Biochemist: The target is 4a-hydroxytetrahydrobiopterin dehydratase from Oceanospirillales.

Target sequence: MSQCLEETALQTALAAMPGWEHLLVDGADAIGKCWHFADFAGAFRMAEQVAALAEERNHHPRMTVDWGKLTILWWSHEAGGVTSADLQMAQGCDAISG

Starting minibinder: SIFDRLPEFSREEKRRMIEDYLIVAEVLIPPDDYRELARDMDALMAEGEIDSGRLREIVEKHGEKYPQMIPAFEFAIRQFLNR

A model of the two together, with the target as the first chain:
Amino acid sequence: MSQCLEETALQTALAAMPGWEHLLVDGADAIGKCWHFADFAGAFRMAEQVAALAEERNHHPRMTVDWGKLTILWWSHEAGGVTSADLQMAQGCDAISG
Amino acid sequence: SIFDRLPEFSREEKRRMIEDYLIVAEVLIPPDDYRELARDMDALMAEGEIDSGRLREIVEKHGEKYPQMIPAFEFAIRQFLNR
Repeated sequence: MSQCLEETALQTALAAMPGWEHLLVDGADAIGKCWHFADFAGAFRMAEQVAALAEERNHHPRMTVDWGKLTILWWSHEAGGVTSADLQMAQGCDAISG
Repeated sequence: SIFDRLPEFSREEKRRMIEDYLIVAEVLIPPDDYRELARDMDALMAEGEIDSGRLREIVEKHGEKYPQMIPAFEFAIRQFLNR
């Protein structure tokens, strides 16, 4: 559970998770997704819900709130990449958004 | 359908497709449903050959409840087309 996913498993998981993309954050594998809103307040409301989930699960993302857009990145610092916990948090974000 | 390509692959290649698929399923679907899927796949893999028709049937059966897992398995197949 705390180990990085092998590349093929990660890409297989992303095929099941529309909108989530593999990227690098400071050299570590991560996954990220963007959501779009009519205004800044909408993006911030979703960010508040994701923050609550992150506190509940004690696993936290990088979030960027822009006008009409929320970007969320998941990775596990201790593992240096994407773990199953990151996929589960991404799944939680999808549940919040829709 | 890329599922029509399954007979082109060896037993070992199909086994690896199943393994990647199960790793992802364990994370993304509820435990009881995962265990049922894993039992179906374990039974299939216990045979001397991995029958392509039965593999497709198992994936489609569980994909009725979890449609997102269909693209996951399709991707697992595609990994072997590029190699």

Structural biologist: Every structure and effect here is predicted, and none rests on measured binding.

Biochemist: Would the binder mutant V24Y be preferred over the starting design?

Structural biologist: No, the start is predicted to bind far better. V24, in the binder's second helix, rests against target T12 and A13. With tyrosine there is no reliable pose, which suggests that a large ring cannot fit against these small residues.

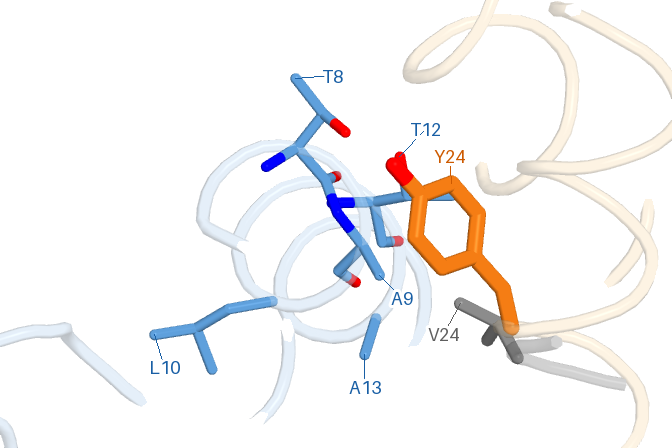
Binder V24Y laid onto the earlier pose near target A9, T12 and A13, with the old side chain gray, the new one orange and target residues blue. Only one of the repeated predictions is pictured each time, with dashes for its possible hydrogen bonds; some don't hold up in repeat predictions, and the text doesn't count them.

Biochemist: Does A72Q make a stronger binder, a weaker one, or no change?

Structural biologist: A weaker one, as modelled. A72, in the binder's fifth helix, just brushes target T12, A15 and A16. The mutant sits differently, with glutamine touching target L24 and hydrogen bonding to its backbone. The longer side chain probably lacks room in the original arrangement.

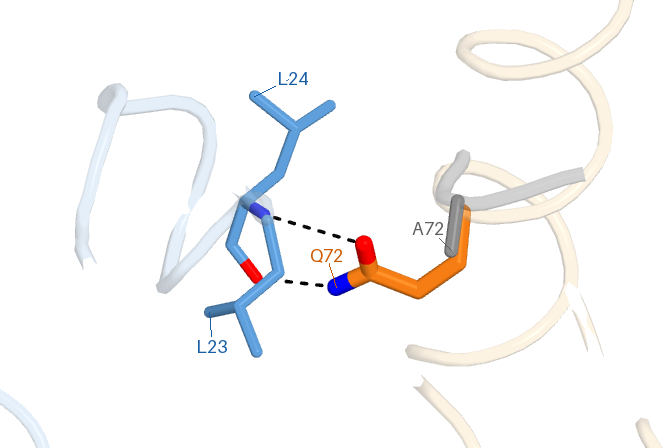
A72Q near target L23 and L24, with the old binder laid onto the new pose.

Biochemist: Is I23A together with F75T favourable or unfavourable?

Structural biologist: Favourable, in the prediction, and both swaps carry forward. Binder I23 grazes target L5 and A9, while alanine makes no lasting contact. At 75, in the fifth helix, threonine keeps phenylalanine's contacts with target Q11, T12 and A15. Binder D20 and Q79 now lie against target T8, and Q79 hydrogen bonds to its backbone. Less bulk may let the helices settle closer, but I can't credit either swap alone.

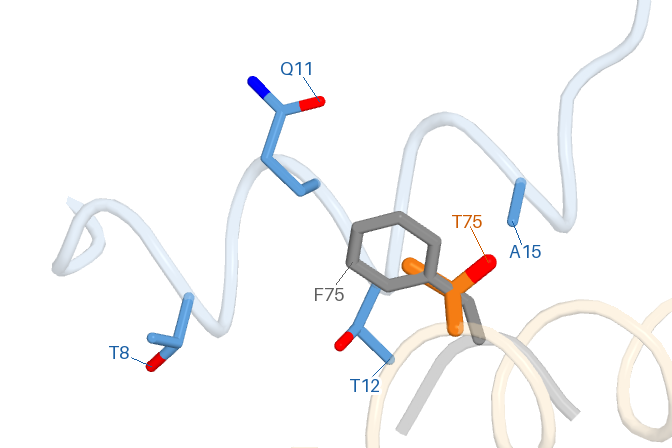
F75T beside target T8, Q11, T12 and A15.

Biochemist: What do Q68E and Q79E together do to binding?

Structural biologist: Predicted binding becomes much weaker. Both sit in the binder's fifth helix. Position 68 still meets target A16, and 79 still meets T8, but glutamate loses Q79's hydrogen bonds to target T12 and the T8 backbone. New contacts from binder V24 to target A9 and binder L28 to target A13 don't compensate. The lost bonds are a plausible cause, though this pair doesn't isolate it.

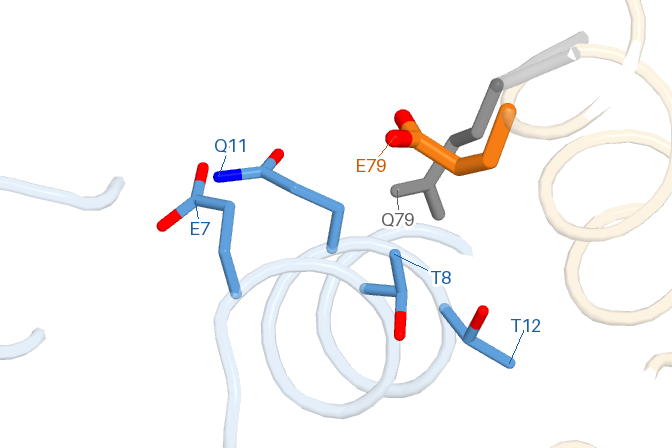
Q79E beside target E7, T8, Q11 and T12.

Biochemist: With Y21K, is binding tightened or loosened?

Structural biologist: Greatly loosened, by the look of the prediction, with no dependable pose. Y21, in the binder's second helix, only skims target T12, so its target contacts don't explain this. Perhaps the ring supports the binder's own fold.

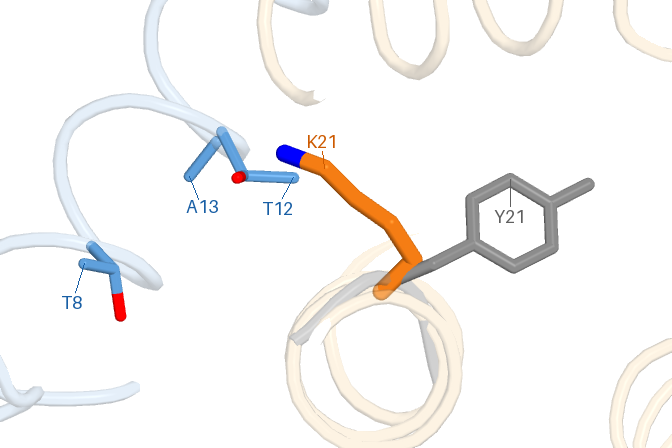
Y21K laid onto the earlier pose near target T8, T12 and A13.

Biochemist: Would a mutant with Q68V and M69L be preferred over the running best?

Structural biologist: No, the running best is expected to bind far better. Binder Q68 leans on target A16 and M69 brushes it, whereas the mutant has no well-defined placement. Branched side chains may fit poorly where flexible ones sat, but either swap could be responsible.

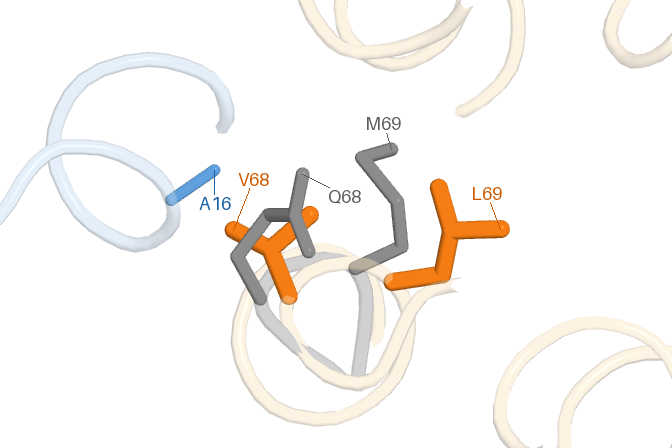
Q68V and M69L laid onto the earlier pose near target A16.

Biochemist: Where does Y21W with Q79E fall: stronger, weaker or unchanged?

Structural biologist: Much weaker, as computed. Tryptophan skims target T12 just as tyrosine does. Binder E79 lies against target T8 and Q11 but again lacks glutamine's hydrogen bonds, and binder P71 loses contact with target A15. Suspicion of Q79E grows, though tryptophan may contribute.

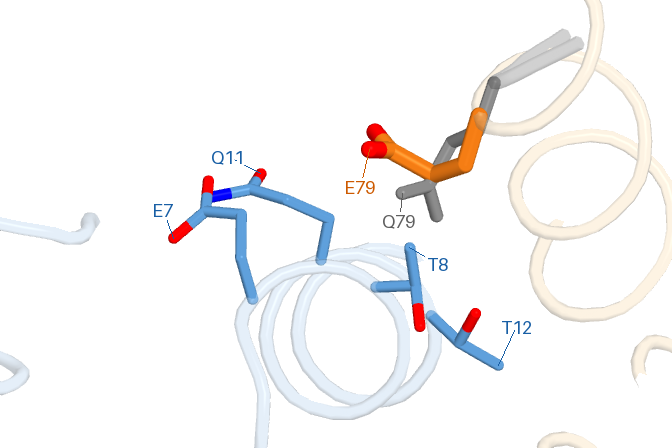
Q79E, from the mutant that also has Y21W, beside target E7, T8, Q11 and T12.

Biochemist: Is A76L favourable or unfavourable?

Structural biologist: It is predicted to be favourable, and joins the running best. In the binder's fifth helix, A76 hardly reaches target T12, while leucine sits firmly against it, probably filling a gap with nonpolar surface. Binder L28 gains target A13 and L87 while giving up M17. Binder D20 loses its contact and hydrogen bond with target T8, so those seem dispensable.

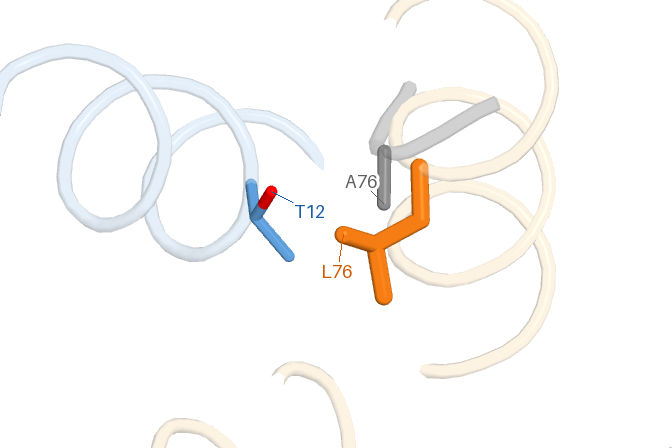
A76L beside target T12.

Biochemist: What consequence does T75S have?

Structural biologist: Modelled binding becomes stronger, so serine stays. Binder T75 by now rests on target T12, whereas serine only grazes Q11, T12 and A15. Binder V24 gains target A9, and binder Q79 loses its hydrogen bond to the target T8 backbone. These contacts don't clearly explain the gain, but removing a methyl group may let neighbouring residues seat better.

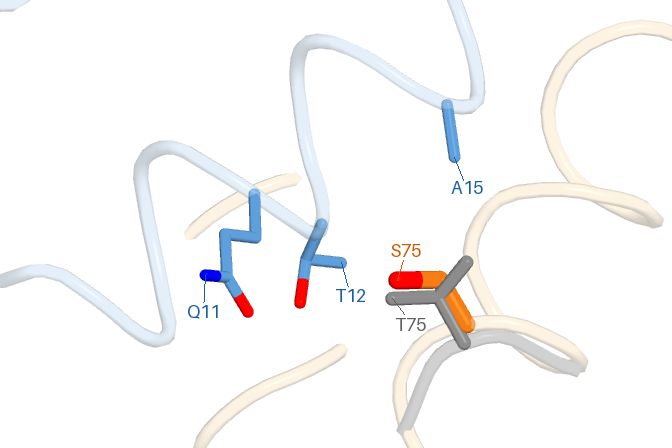
T75S beside target Q11, T12 and A15.

Biochemist: Does A72N tighten or loosen binding?

Structural biologist: It loosens it sharply, going by the prediction. In the running best, binder A72 sits directly against target T12. Like glutamine, asparagine gives a different pose, touching target L24 and hydrogen bonding to its backbone. That bond appears a poor trade for the original fit.

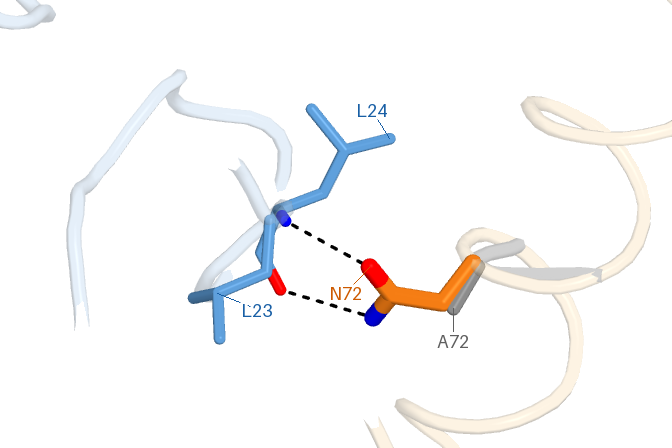
A72N near target L23 and L24, with the old binder laid onto the new pose.

Biochemist: Would A72E be preferred over the running best?

Structural biologist: No, the running best is predicted to bind far better. Alanine's contact with target T12 gives way to no convincing pose at all. Glutamate probably brings too much bulk to a tight spot, and burying its charge would add to the cost.

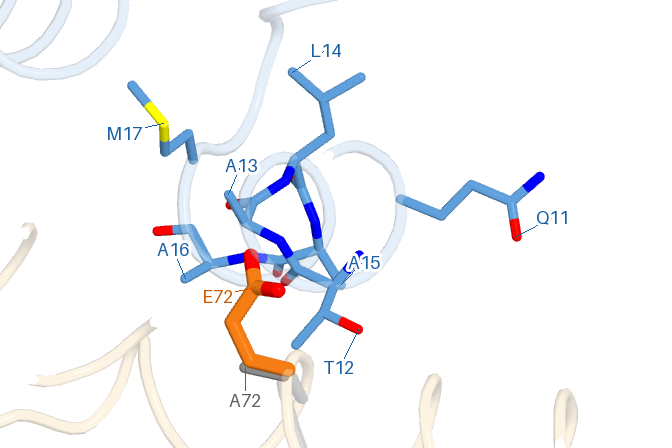
A72E laid onto the earlier pose near target T12, A13, A15 and A16.

Biochemist: How would you sort L28E: stronger, weaker or no change?

Structural biologist: Much weaker, in the model. L28, in the binder's second helix, nestles against target A13, L87 and Q91, and also makes a backbone hydrogen bond with Q91. With glutamate the placement is uncertain. A carboxylate is likely a poor substitute for leucine on this largely nonpolar patch.

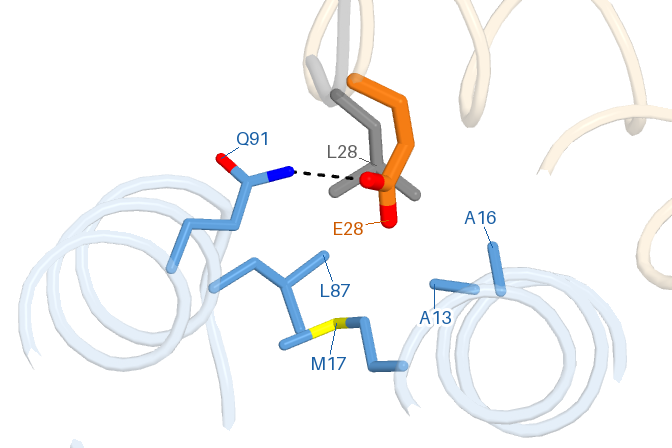
L28E beside target A13, A16, M17, L87 and Q91.

Biochemist: Is L28Y with M69L favourable or unfavourable?

Structural biologist: Strongly unfavourable, as predicted. Tyrosine keeps leucine's contacts, adds target A16 and M17, and hydrogen bonds to the A13 backbone. Binder Q79 also regains its bond to the target T8 backbone. However, binder 69 loses its light touch on target A16, and binder A72 comes off target T12. The ring may prop the helices apart, or M69L may be at fault. Extra contacts evidently don't guarantee a better design.

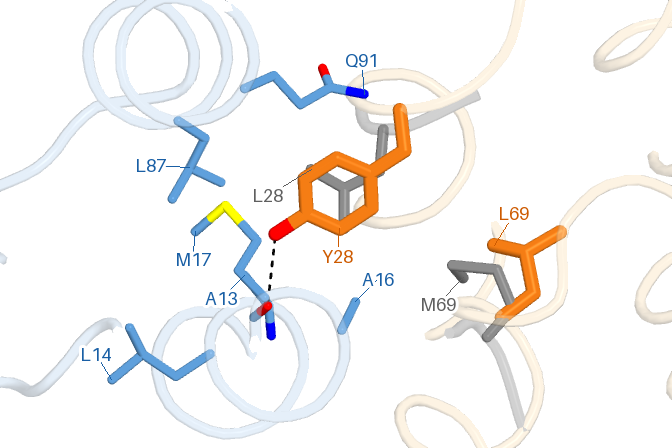
L28Y and M69L, with target A13, A16, M17, L87 and Q91.

Biochemist: What happens to binding with L28G and A72K?

Structural biologist: It is expected to become far weaker, and no trustworthy pose emerges. Glycine removes the side chain that meets target A13, L87 and Q91, while lysine puts a long, charged one where alanine meets target T12. Either could be enough.

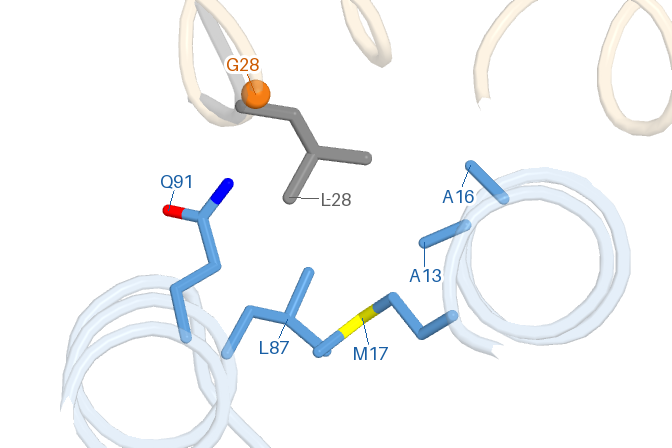
L28G laid onto the earlier pose near target A13, M17, L87 and Q91.

Biochemist: With Q79E alone, is binding tightened or loosened?

Structural biologist: Much loosened, by the look of the model, and this time the swap is isolated. Binder Q79 lies against target T8 and hydrogen bonds to T12, while glutamate merely brushes T8 and Q11. Glutamine's amide can donate a hydrogen bond, which a carboxylate cannot, and the nearby target E7 may repel the charge. That fits both earlier mutants containing Q79E.

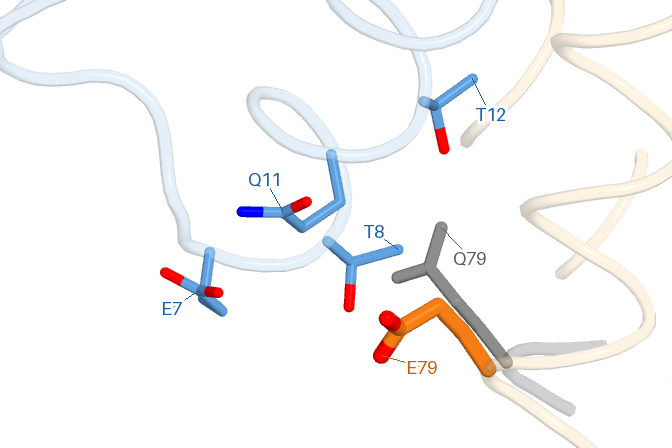
Q79E beside target E7, T8, Q11 and T12.

Biochemist: Would A72D be preferred over the running best?

Structural biologist: No, the computed result strongly favours the running best. With aspartate in place of the alanine against target T12, the binder finds no settled pose. Even a short acidic side chain seems too large or too polar here.

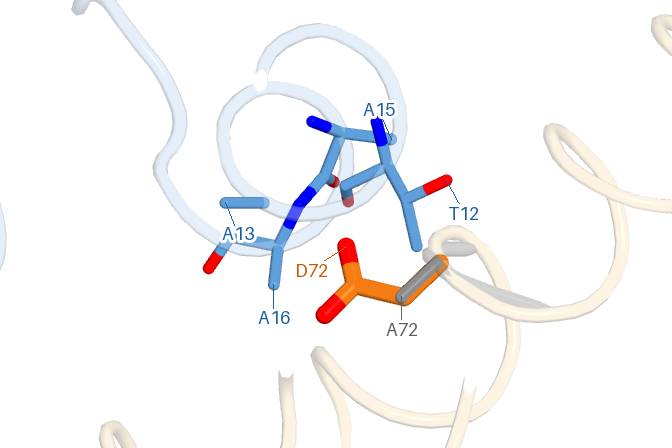
A72D laid onto the earlier pose near target T12, A13, A15 and A16.

Biochemist: Is L28S a stronger binder, a weaker one, or the same?

Structural biologist: A far weaker one, by prediction, again without a reliable pose. Serine is small and polar, and presumably cannot cover target A13, L87 and Q91 as leucine does. Since it is uncharged, the trouble at this position goes beyond glutamate's charge.

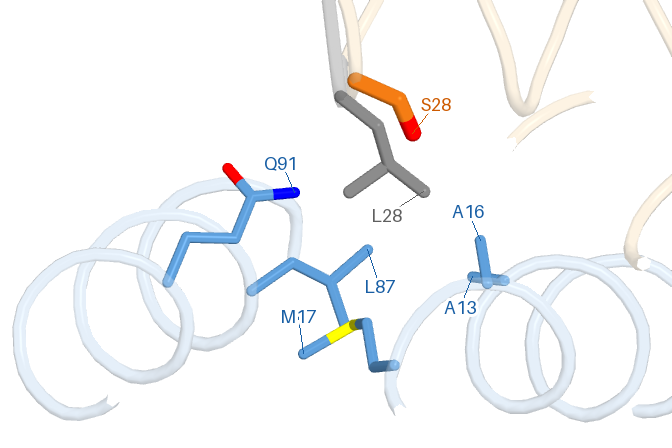
L28S beside target A13, A16, M17, L87 and Q91.

Biochemist: Is V24A favourable or unfavourable?

Structural biologist: Very unfavourable, as modelled. Alanine keeps valine's contacts with target T12 and A13 but loses A9. Binder L28 no longer packs against target L87 and Q91, touching M17 instead. Binder L76 leaves target T12, while binder D20 returns to target T8. Valine seems to set the spacing for its neighbours, with alanine too small and tyrosine too large.

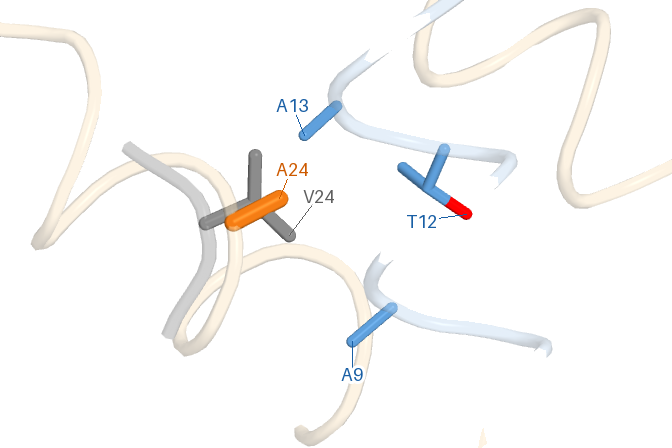
V24A beside target A9, T12 and A13.

Biochemist: What consequence does A72L have?

Structural biologist: Predicted binding becomes much weaker. Where binder A72 fits against target T12, leucine yields no credible pose. It is nonpolar and fares poorly just as the amides and acids do, so size is the likeliest common cause.

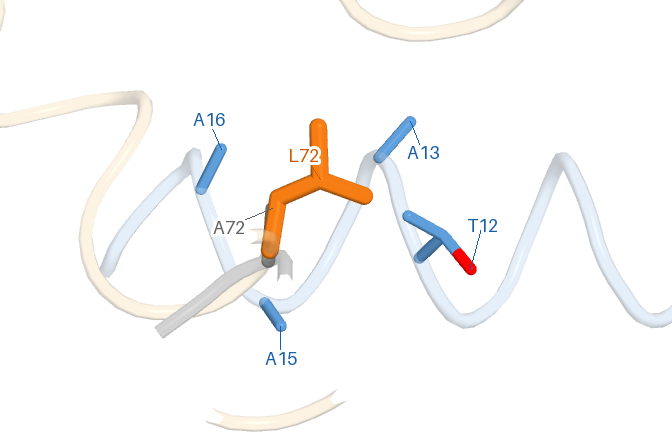
A72L laid onto the earlier pose near target T12, A13, A15 and A16.

Biochemist: Which design is best overall?

Structural biologist: The one carrying I23A, F75S and A76L. It has a confidently modelled interface and is predicted to bind far better than the start.

Its sequence is: SIFDRLPEFSREEKRRMIEDYLAVAEVLIPPDDYRELARDMDALMAEGEIDSGRLREIVEKHGEKYPQMIPAFESLIRQFLNR

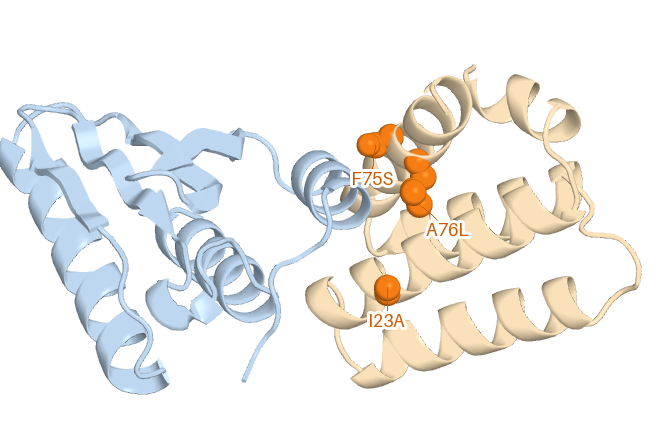
The final complex, with the target pale blue, the binder pale orange and side chains that differ from the start as orange spheres.

Biochemist: So what does this target want from a binder?

Structural biologist: The predictions favour a close, mostly nonpolar fit against the target helix bearing T8 to A16, extending to S84, L87 and Q91. On the binder's second helix, that means medium-sized hydrophobic side chains: V24 against target A9, T12 and A13, V27 against S84 and L87, and L28 against A13, L87 and Q91.

On the fifth helix, they favour surrounding target T12 with a tiny alanine at 72, a small serine at 75, a space-filling leucine at 76 and a neutral, hydrogen-bonding glutamine at 79. Binder Q68 and P71 cover target A16 and A15, and binder R83, just past the helix, hydrogen bonds to target T8, though none of these three is changed on its own.

The predictions argue against anything larger than alanine at binder position 72, alanine or tyrosine at 24, small or charged residues at 28, glutamate at 79 and lysine at 21. M69L appears only in unfavourable pairs, so its own effect remains open.